Nanobody edits against a bacterial cupin domain protein

The surface that the nanobody covered on its target, a bacterial cupin domain-containing protein, consisted mostly of loops, along with parts of a few strands and a helix. All structures and binding effects described here were predicted by computation, and none was measured.

Target sequence: MDVKLKHLESIPAYRGPHAIEGIRFRPAGSALGVSAWGMNVLEIDAGCTHYPEHDHAGDGQEEVYVVLRGSARLRVGDHETELVEGDLVRVGPDTVRKILPGDRGVTVLALGGTPGKVFESSLG

Starting nanobody: QVQLQESGGGLVQPGGSLRLSCAASGTNVGGSVMGWYRQAPGKERELVASITPFGTTIYAESVEGRFTISRDNVKNTLYLQMNSLKPEDTAMYYCRDDINESWGQGTQVTVSS

Backbone model:
């Protein structure tokens, strides 16, 4: 049976040269063996502003963020949207975004994929 | 299982350019931390460039301004554009998925007049 189960906090945080103080980057997709999309969990400590402002114009990736715990603000240009536990937000590839943690930090599931690449299922 | 296949190496004169490619399977290059490393004879393997899912990059000081790391998520391929090549850039170049700790077989770059 090809089933993999991982508890989020058992996935070791990335420790390489890009590691950021105040952020635990947990590569959930790799831990589960997912190759079809990008899937990572980010734990951002309260007060940490180090999560990069970025877009995906260079690689064409759309992203969905799911707030698993805590809260955050999503900044796009001069607009900020509050994200609370259970919120899902899609950001297109050309949109520059920044995630700022709320007062008790935030845990976010980030999913990335290529727009227009159709998922094809053999199951009805 | 992650498989990485480099190509694009070769012999080039000083000042020339090459583009290395790394075709990946078993991993999503857009969702991982991907990098290029190189190893010259008698030297330790060193990081040349790496890129995160956020598009943030690190370059070795010796290549900054001359080399550019990028990726194409549709082709699931990592690139290294190498401009203004110098004899000191001669090495075997390796693609690595830093998260999965997986290496390609390498492609040779030789810069010689």
């Amino acid at each position: 049976m090809d089933v993999k189960l991982k508890h989020l906090e058992s996935i070791p945080a990335y420790r390489g040269p890009h590691a950021i103080e105040g952020i635990r980057f947990r590569p959930a997709g790799s831990a589960l063996g997912v190759s079809a999309w990008g899937m990572n969990v980010l734990e951002i400590d309260a007060g940490c502003t180090h999560y990069p402002e970025h877009d995906h114009a260079g690689d064409g990736q759309e992203e969905v963020y799911v707030v698993l715990r805590g809260s955050a603000r999503l900044r796009v240009g001069d607009h900020e949207t509050e994200l609370v536990e259970g919120d899902l937000v899609r950001v297109g590839p050309d949109t520059v975004r920044k995630i700022l943690p709320g007062d008790r930090g935030v845990t976010v599931l980030a999913l990335g994929g290529t727009p227009g690449k159709v998922f094809e299922s053999s199951l009805g | 299982q992650v498989q990485l296949q480099e190509s694009g190496g070769g012999l080039v004169q000083p000042g020339g350019s090459l583009r290395l490619s790394c075709a990946a399977s078993g991993t999503n290059v857009g969702g991982s931390v991907m990098g290029w490393y190189r190893q010259a004879p008698g030297k330790e393997r060193e990081l040349v460039a790496s890129i995160t899912p956020f598009g943030t990059t690190i370059y070795a000081e010796s290549v900054e301004g001359r080399f550019t790391i990028s990726r194409d998520n549709v082709k699931n391929t990592l690139y290294l554009q190498m401009n203004s090549l110098k004899p000191e850039d001669t090495a075997m170049y390796y693609c690595r998925d830093d998260i999965n700790e997986s290496w390609g077989q390498g492609t040779q770059v030789t810069v010689s007049s």

Residues are numbered sequentially along each chain, without an antibody numbering scheme. Every edit was in the nanobody, and each mutant was compared with the baseline, the best design up to that point.

The first mutant was Asp98Trp + Asn100Ser, in CDR3. Asp98 had no steady target contact, while Asn100 hydrogen-bonded to target Ser30. The pair was predicted to destabilize the complex. Trp98 reached target Tyr14 and Gly16, but Ser100 made no lasting contact and binder Ile99 lost target Tyr14, so the indole may only have displaced an existing contact.

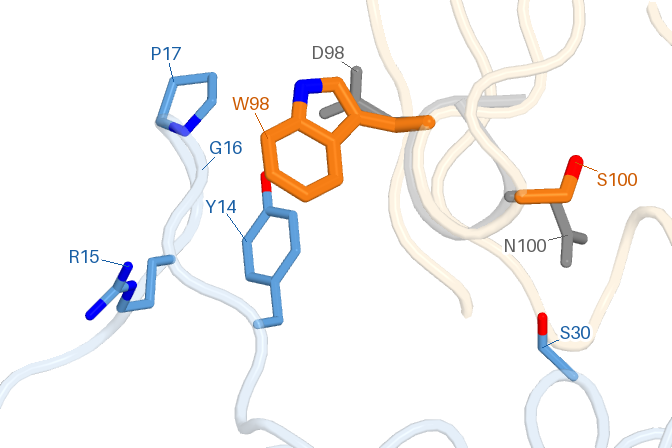
Asp98Trp + Asn100Ser near target Tyr14, Gly16 and Ser30, with old side chains gray, new ones orange and target residues blue. Each close-up shows one of several predicted models, with close polar atoms joined by dashes; a bond that most other predictions lack is treated as absent in the text.

Val33His + Ser50Gly replaced a CDR1 valine lying against target Tyr14 and a CDR2 serine hydrogen-bonded to target His18. This mutant was a poorer predicted binder. His33 touched target Tyr14 and Phe25 and bonded to His18, but Gly50 had no hydroxyl to offer. A polar ring may also have suited that aromatic patch poorly.

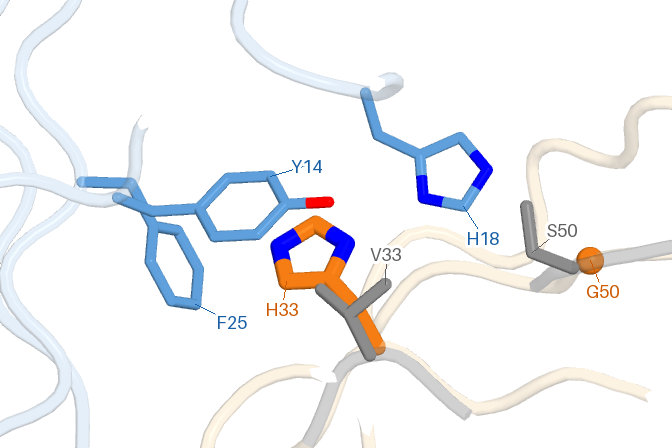
Val33His + Ser50Gly with target Tyr14, His18 and Phe25.

Asn28Gln + Gly31Leu altered CDR1, where Asn28 rested on target Trp37 and the Gly31 backbone bonded to target Asn40. Predicted binding was poorer. Both contacts disappeared, as did the salt bridge from framework Arg71 to target Asp59. Leu31 met target Gln61 instead, suggesting that the added bulk had pushed the loop out of place.

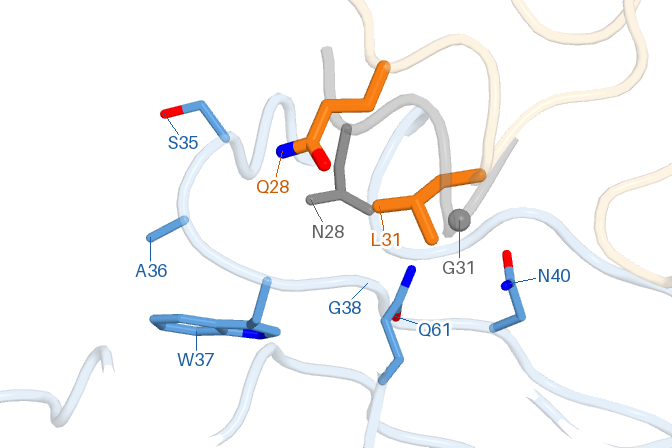
Asn28Gln + Gly31Leu with target Trp37, Asn40 and Gln61.

Ile58Ser + Asp98Ser exchanged a CDR2 isoleucine that covered target Pro17 and His18, along with the unengaged aspartate. The complex was predicted to be less stable. Ser58 only grazed target His18, Ser98 found no partner, and binder Ile99 lost target Tyr14. Reduced nonpolar contact was a possible cause.

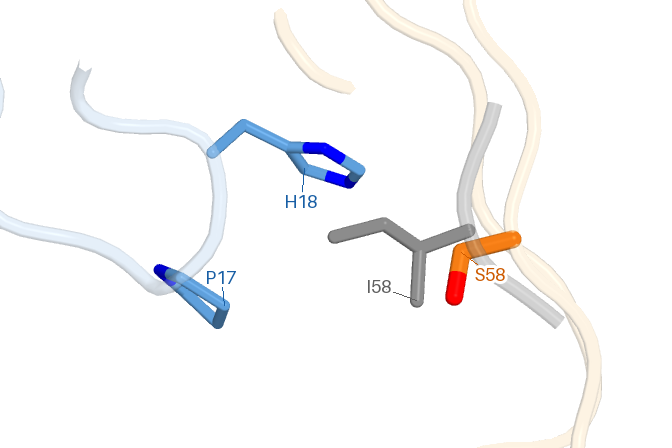
Ile58Ser with target Pro17 and His18.

Asn28Trp + Ser50Asn changed the residues facing target Trp37 and His18, respectively. The result was a poorer predicted binder. Trp28 spread across target Trp37, Gly38, Gln61, Gly112 and Gly113, and Asn50 kept the His18 bond. However, binder Pro53 left target Phe25, so accommodating the larger residues may have disturbed CDR2.

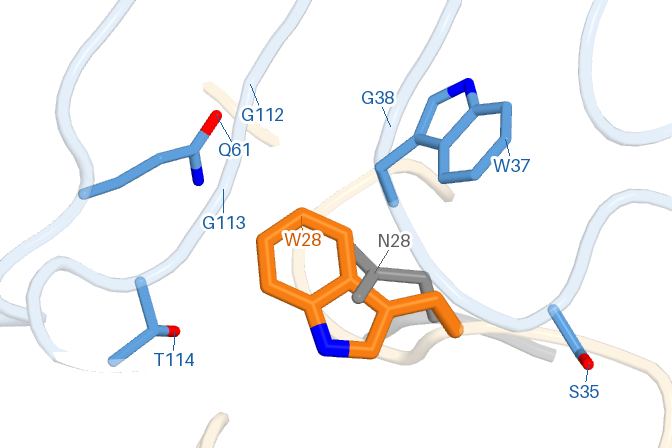
Asn28Trp with target Trp37, Gly38, Gln61 and Gly113.

In Asn28Tyr + Pro53Leu, the neighbor of target Trp37 changed together with a CDR2 proline that touched target Phe25 and bonded through its backbone to target His56. These edits were predicted to destabilize the complex. Leu53 preserved both interactions, and Tyr28 gained contacts, including a hydrogen bond to target Thr114. The contacts did not explain the result, though proline's rigidity may have mattered.

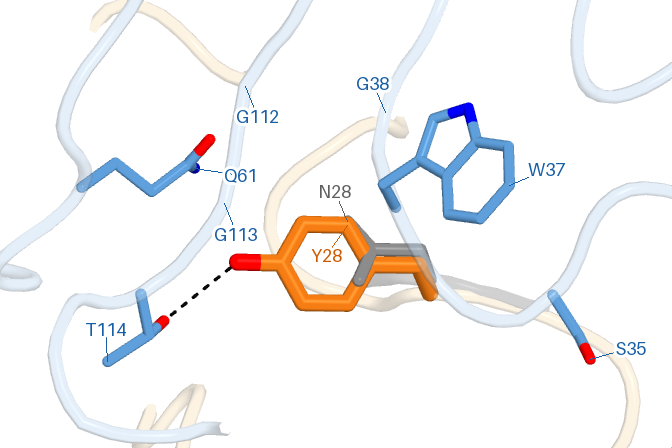
Asn28Tyr with target Trp37, Gln61 and Thr114.

Ser50Thr + Ile58Ser involved the serine bonded to target His18 and the isoleucine over target Pro17 and His18. Predicted binding was essentially unchanged, and the baseline stayed. Thr50 kept the bond and also leaned against the histidine, perhaps offsetting what Ser58 gave up. Alternatively, Ile58Ser cost little, and Asp98Ser had hurt the earlier mutant.

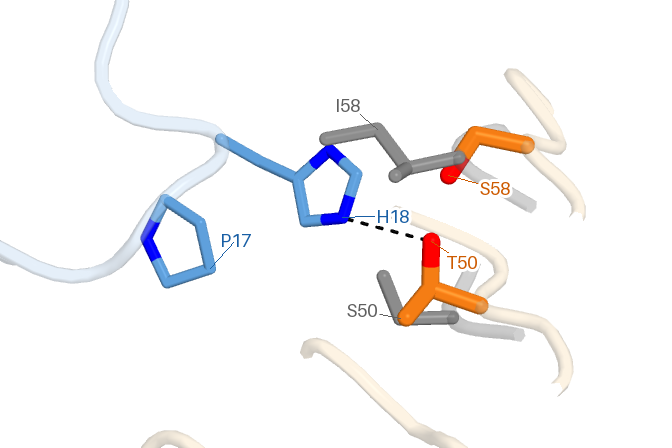
Ser50Thr + Ile58Ser with target Pro17 and His18.

Gly30Lys + Asp98Tyr replaced a CDR1 glycine whose backbone bonded to target Gln61, plus the free CDR3 aspartate. The mutant was a poorer predicted binder. Lys30 met target Asp59, and Tyr98 lay along target Tyr14, Gly16 and Pro17. But the nanobody shifted, losing its CDR1 contacts with target Trp37, Asn40 and Gln61, which probably outweighed the gains.

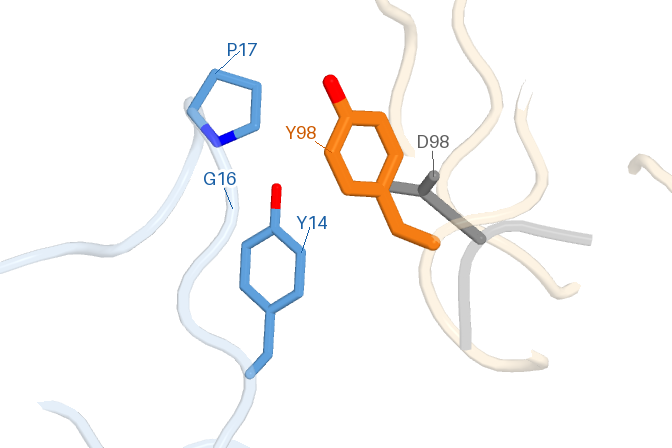
Asp98Tyr with target Tyr14, Gly16 and Pro17.

With Asn28Ser + Asn100His, the asparagines on target Trp37 and Ser30 were both exchanged. Destabilization was predicted. Ser28 seemed too short to do more than brush target Trp37 and Gly38, and His100 touched target Ser30 without a hydrogen bond.

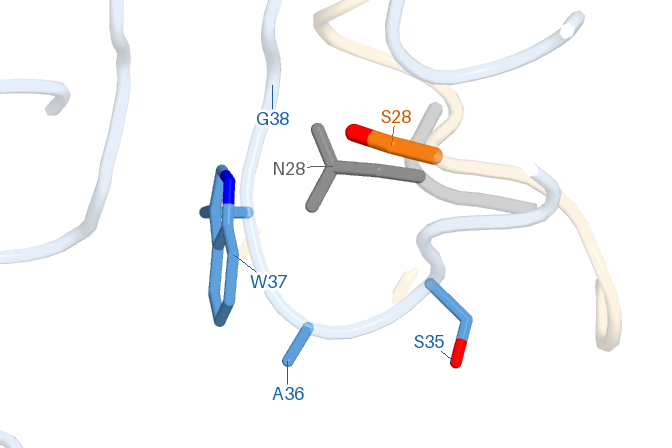
Asn28Ser with target Trp37 and Gly38.

Gly30Tyr + Ser50Gln enlarged the residues bonded to target Gln61 and His18, respectively. It was a far poorer predicted binder. No reliable placement emerged, so new contacts could not be assigned. Crowding at either site was plausible.

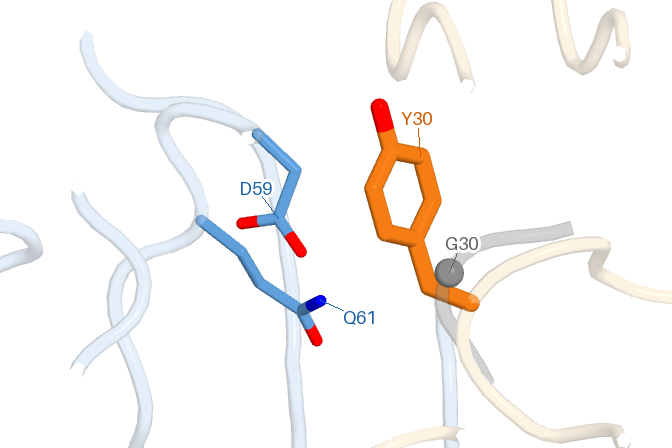
Gly30Tyr with target Asp59 and Gln61.

Gly31Asn + Thr57Gln changed the glycine bonded to target Asn40 and a CDR2 threonine just within reach of target His18. The edits were predicted to destabilize the complex. Asn31 bonded to target Gln61 instead of Asn40, binder Asn28 lost target Trp37, and Gln57 remained marginal. A side chain at position 31 again appeared to unsettle CDR1.

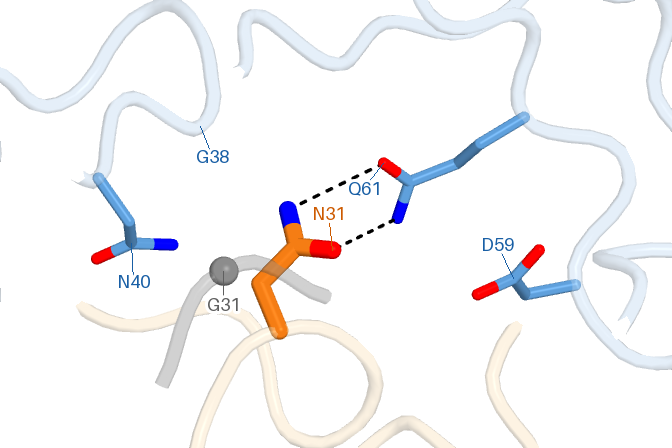
Gly31Asn with target Asn40 and Gln61.

Ile51Leu + Asn100Thr combined a CDR2 position that scarcely met target His18 with the asparagine bonded to target Ser30. This mutant was a better predicted binder and became the baseline. Neither new side chain made much contact, but binder Thr56 gained a hydrogen bond to target His18, and framework Asn73 reached target Gln61. The benefit may have been indirect, through loop positioning.

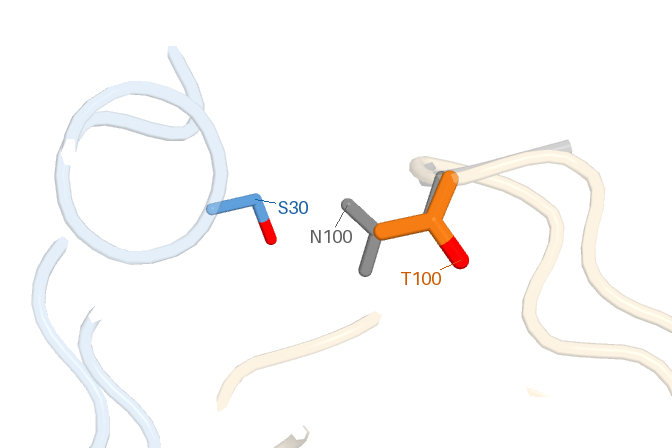
Asn100Thr with target Ser30.

Val33Arg + Pro53Gln replaced the valine against target Tyr14 and the proline at target Phe25 and His56. Strong destabilization was predicted. The nanobody could not be positioned with confidence. Long polar side chains, one of them charged, probably fitted badly against this aromatic surface.

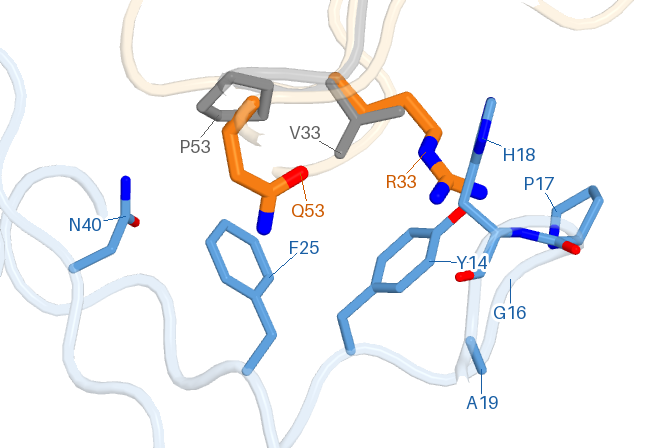
Val33Arg + Pro53Gln, laid onto the baseline's pose, with target Tyr14, His18 and Phe25.

Gly31Tyr + Val33Phe put rings in place of the glycine at target Asn40 and the valine at target Tyr14. The mutant was a poorer predicted binder. Tyr31 kept the backbone bond and added bonds to target Glu63 and the backbone of Leu111 and Gly112, while Phe33 touched target Tyr14, His18 and Phe25. Yet binder Asn28 lost target Trp37 and Gly38, and binder Thr56 lost its bond to target His18. The rings apparently gained contact at the expense of other residues.

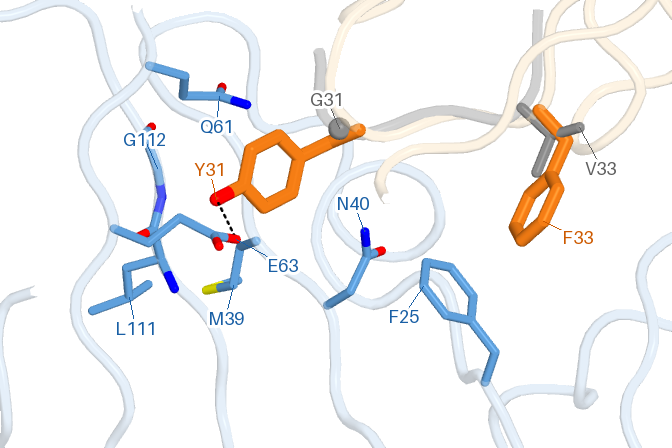
Gly31Tyr + Val33Phe with target Phe25, Asn40, Glu63 and Leu111.

Gly31Ser + Thr56Ile changed that same glycine and a CDR2 threonine that bonded to target His18 and touched target Pro52. Predicted binding was much poorer. Ser31 retained the bond to target Asn40, but binder Asn28 again came off target Trp37 and Gly38. Ile56 kept target Pro52 but had no hydroxyl for His18, so both loops probably suffered.

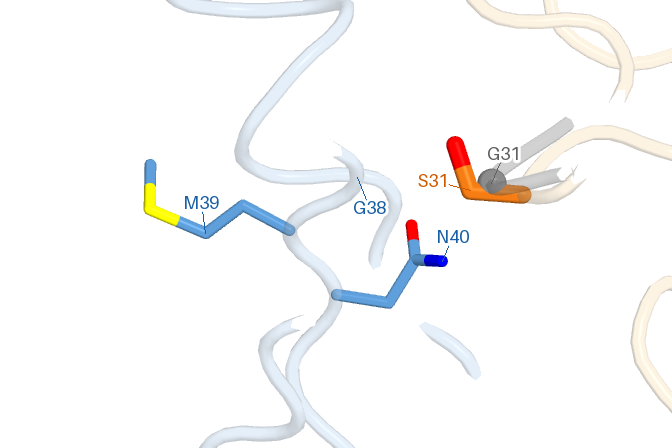
Gly31Ser with target Gly38, Met39 and Asn40.

Val33Ile + Glu101Asp paired the valine on target Tyr14 with a CDR3 glutamate that had no steady contact. The edits were predicted to stabilize the complex, and both were carried forward. Ile33 held target Tyr14 and reached Phe25, while Asp101 stayed unengaged. The extra nonpolar carbon was the likelier contributor, although it was not tested alone.

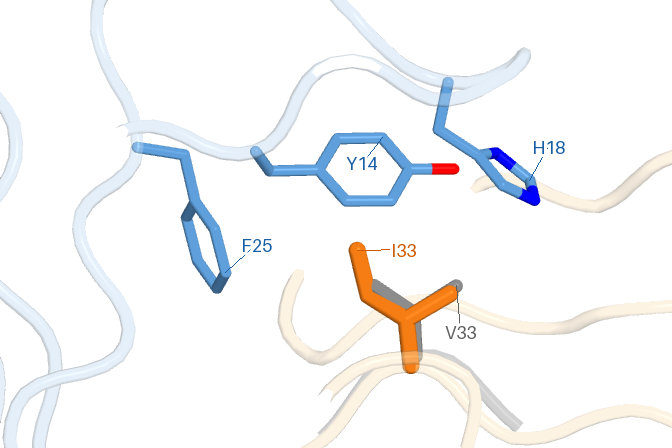
Val33Ile with target Tyr14, His18 and Phe25.

Leu51Thr + Thr56Ser revisited the leucine at the fringe of target His18 and the threonine contacting target His18 and Pro52. A better predicted binder resulted, and it became the baseline. Ser56 kept the hydrogen bond and rested against His18 rather than Pro52, while Thr51 remained peripheral. The smaller residue may have let CDR2 settle closer to the histidine.

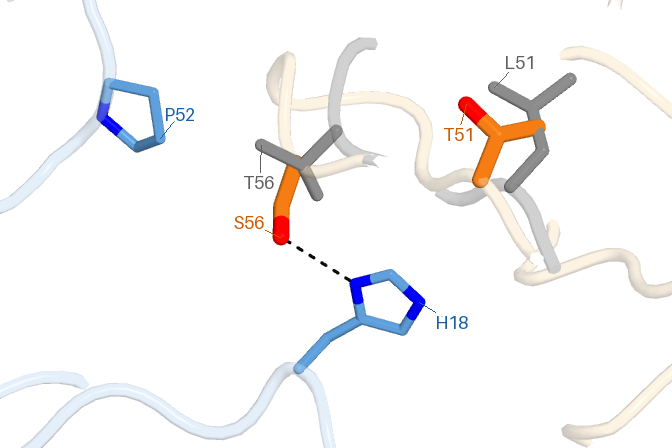
Leu51Thr + Thr56Ser with target His18 and Pro52.

Pro53Met + Phe54Asp altered the proline at target Phe25 and His56 and a phenylalanine nestled among target Ile20, Phe25, Tyr51 and Pro52. The pair was predicted to destabilize the complex greatly. Met53 touched much of this patch but lacked the bond to target His56, and binder Ser56 lost its bond to target His18. Asp54 sat by target Tyr51, Pro52 and His54, where replacing a ring with a charge was probably costly.

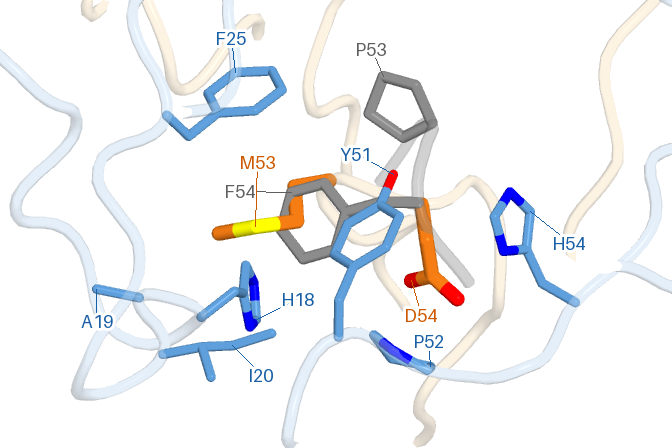
Pro53Met + Phe54Asp with target Ile20, Phe25, Tyr51 and Pro52.

Ile33Thr + Thr51His changed the isoleucine spanning target Tyr14 and Phe25 and the threonine near target His18. This was a far poorer predicted binder. Thr33 kept only target Tyr14, and His51 hardly met the target. Lost nonpolar contact fitted the result, but the histidine could also have strained CDR2.

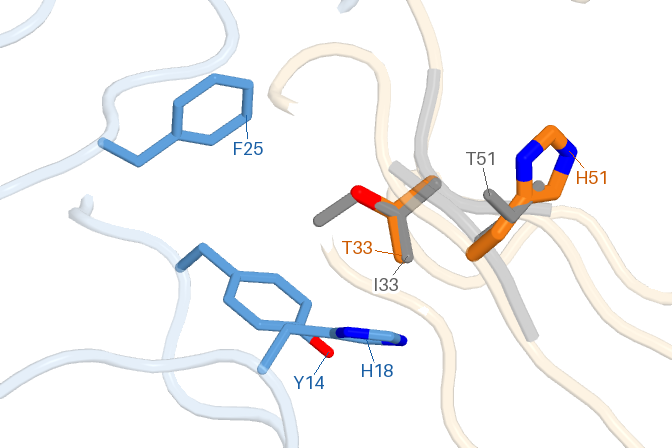
Ile33Thr + Thr51His with target Tyr14, His18 and Phe25.

The best design overall carried Val33Ile + Ile51Thr + Thr56Ser + Asn100Thr + Glu101Asp. It was a far better predicted binder than the starting nanobody, with a confidently modelled interface.

Final nanobody: QVQLQESGGGLVQPGGSLRLSCAASGTNVGGSIMGWYRQAPGKERELVASTTPFGSTIYAESVEGRFTISRDNVKNTLYLQMNSLKPEDTAMYYCRDDITDSWGQGTQVTVSS

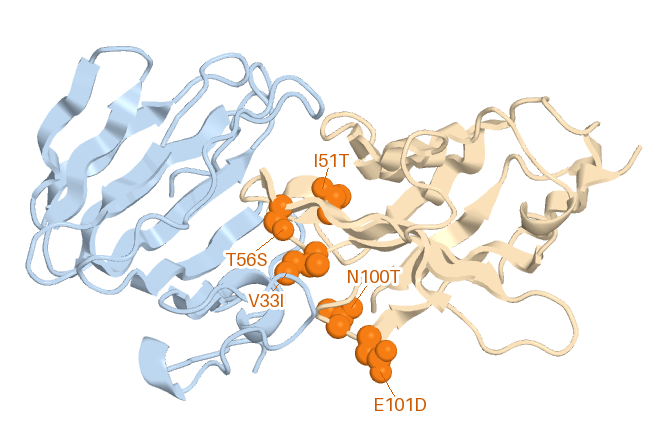
The final complex, with the target pale blue, the nanobody pale orange and side chains that differ from the start as orange spheres.

For this target, the predictions favored a medium-sized nonpolar residue at binder position 33, with isoleucine bridging target Tyr14 and Phe25, and the retention of binder Pro53 and Phe54 against the patch around target Phe25. They favored small hydroxyl side chains facing target His18: serine or threonine at binder positions 50 and 56, with serine at both in the best design. In CDR1, they favored Asn28 on target Trp37, and Gly30 and Gly31 bonding through their backbones to target Gln61 and Asn40. The salt bridge from binder Arg71 to target Asp59 also supported the final interface, though it was never edited.

The changes to avoid, by these predictions, were side chains at binder positions 30 and 31, polar or charged residues at 33, 53 and 54, and loss of the hydroxyl at 56. Large aromatics in CDR1 or at 98 often added contacts without improving predicted binding. Since edits always came in pairs, each preference for a single position remained an inference.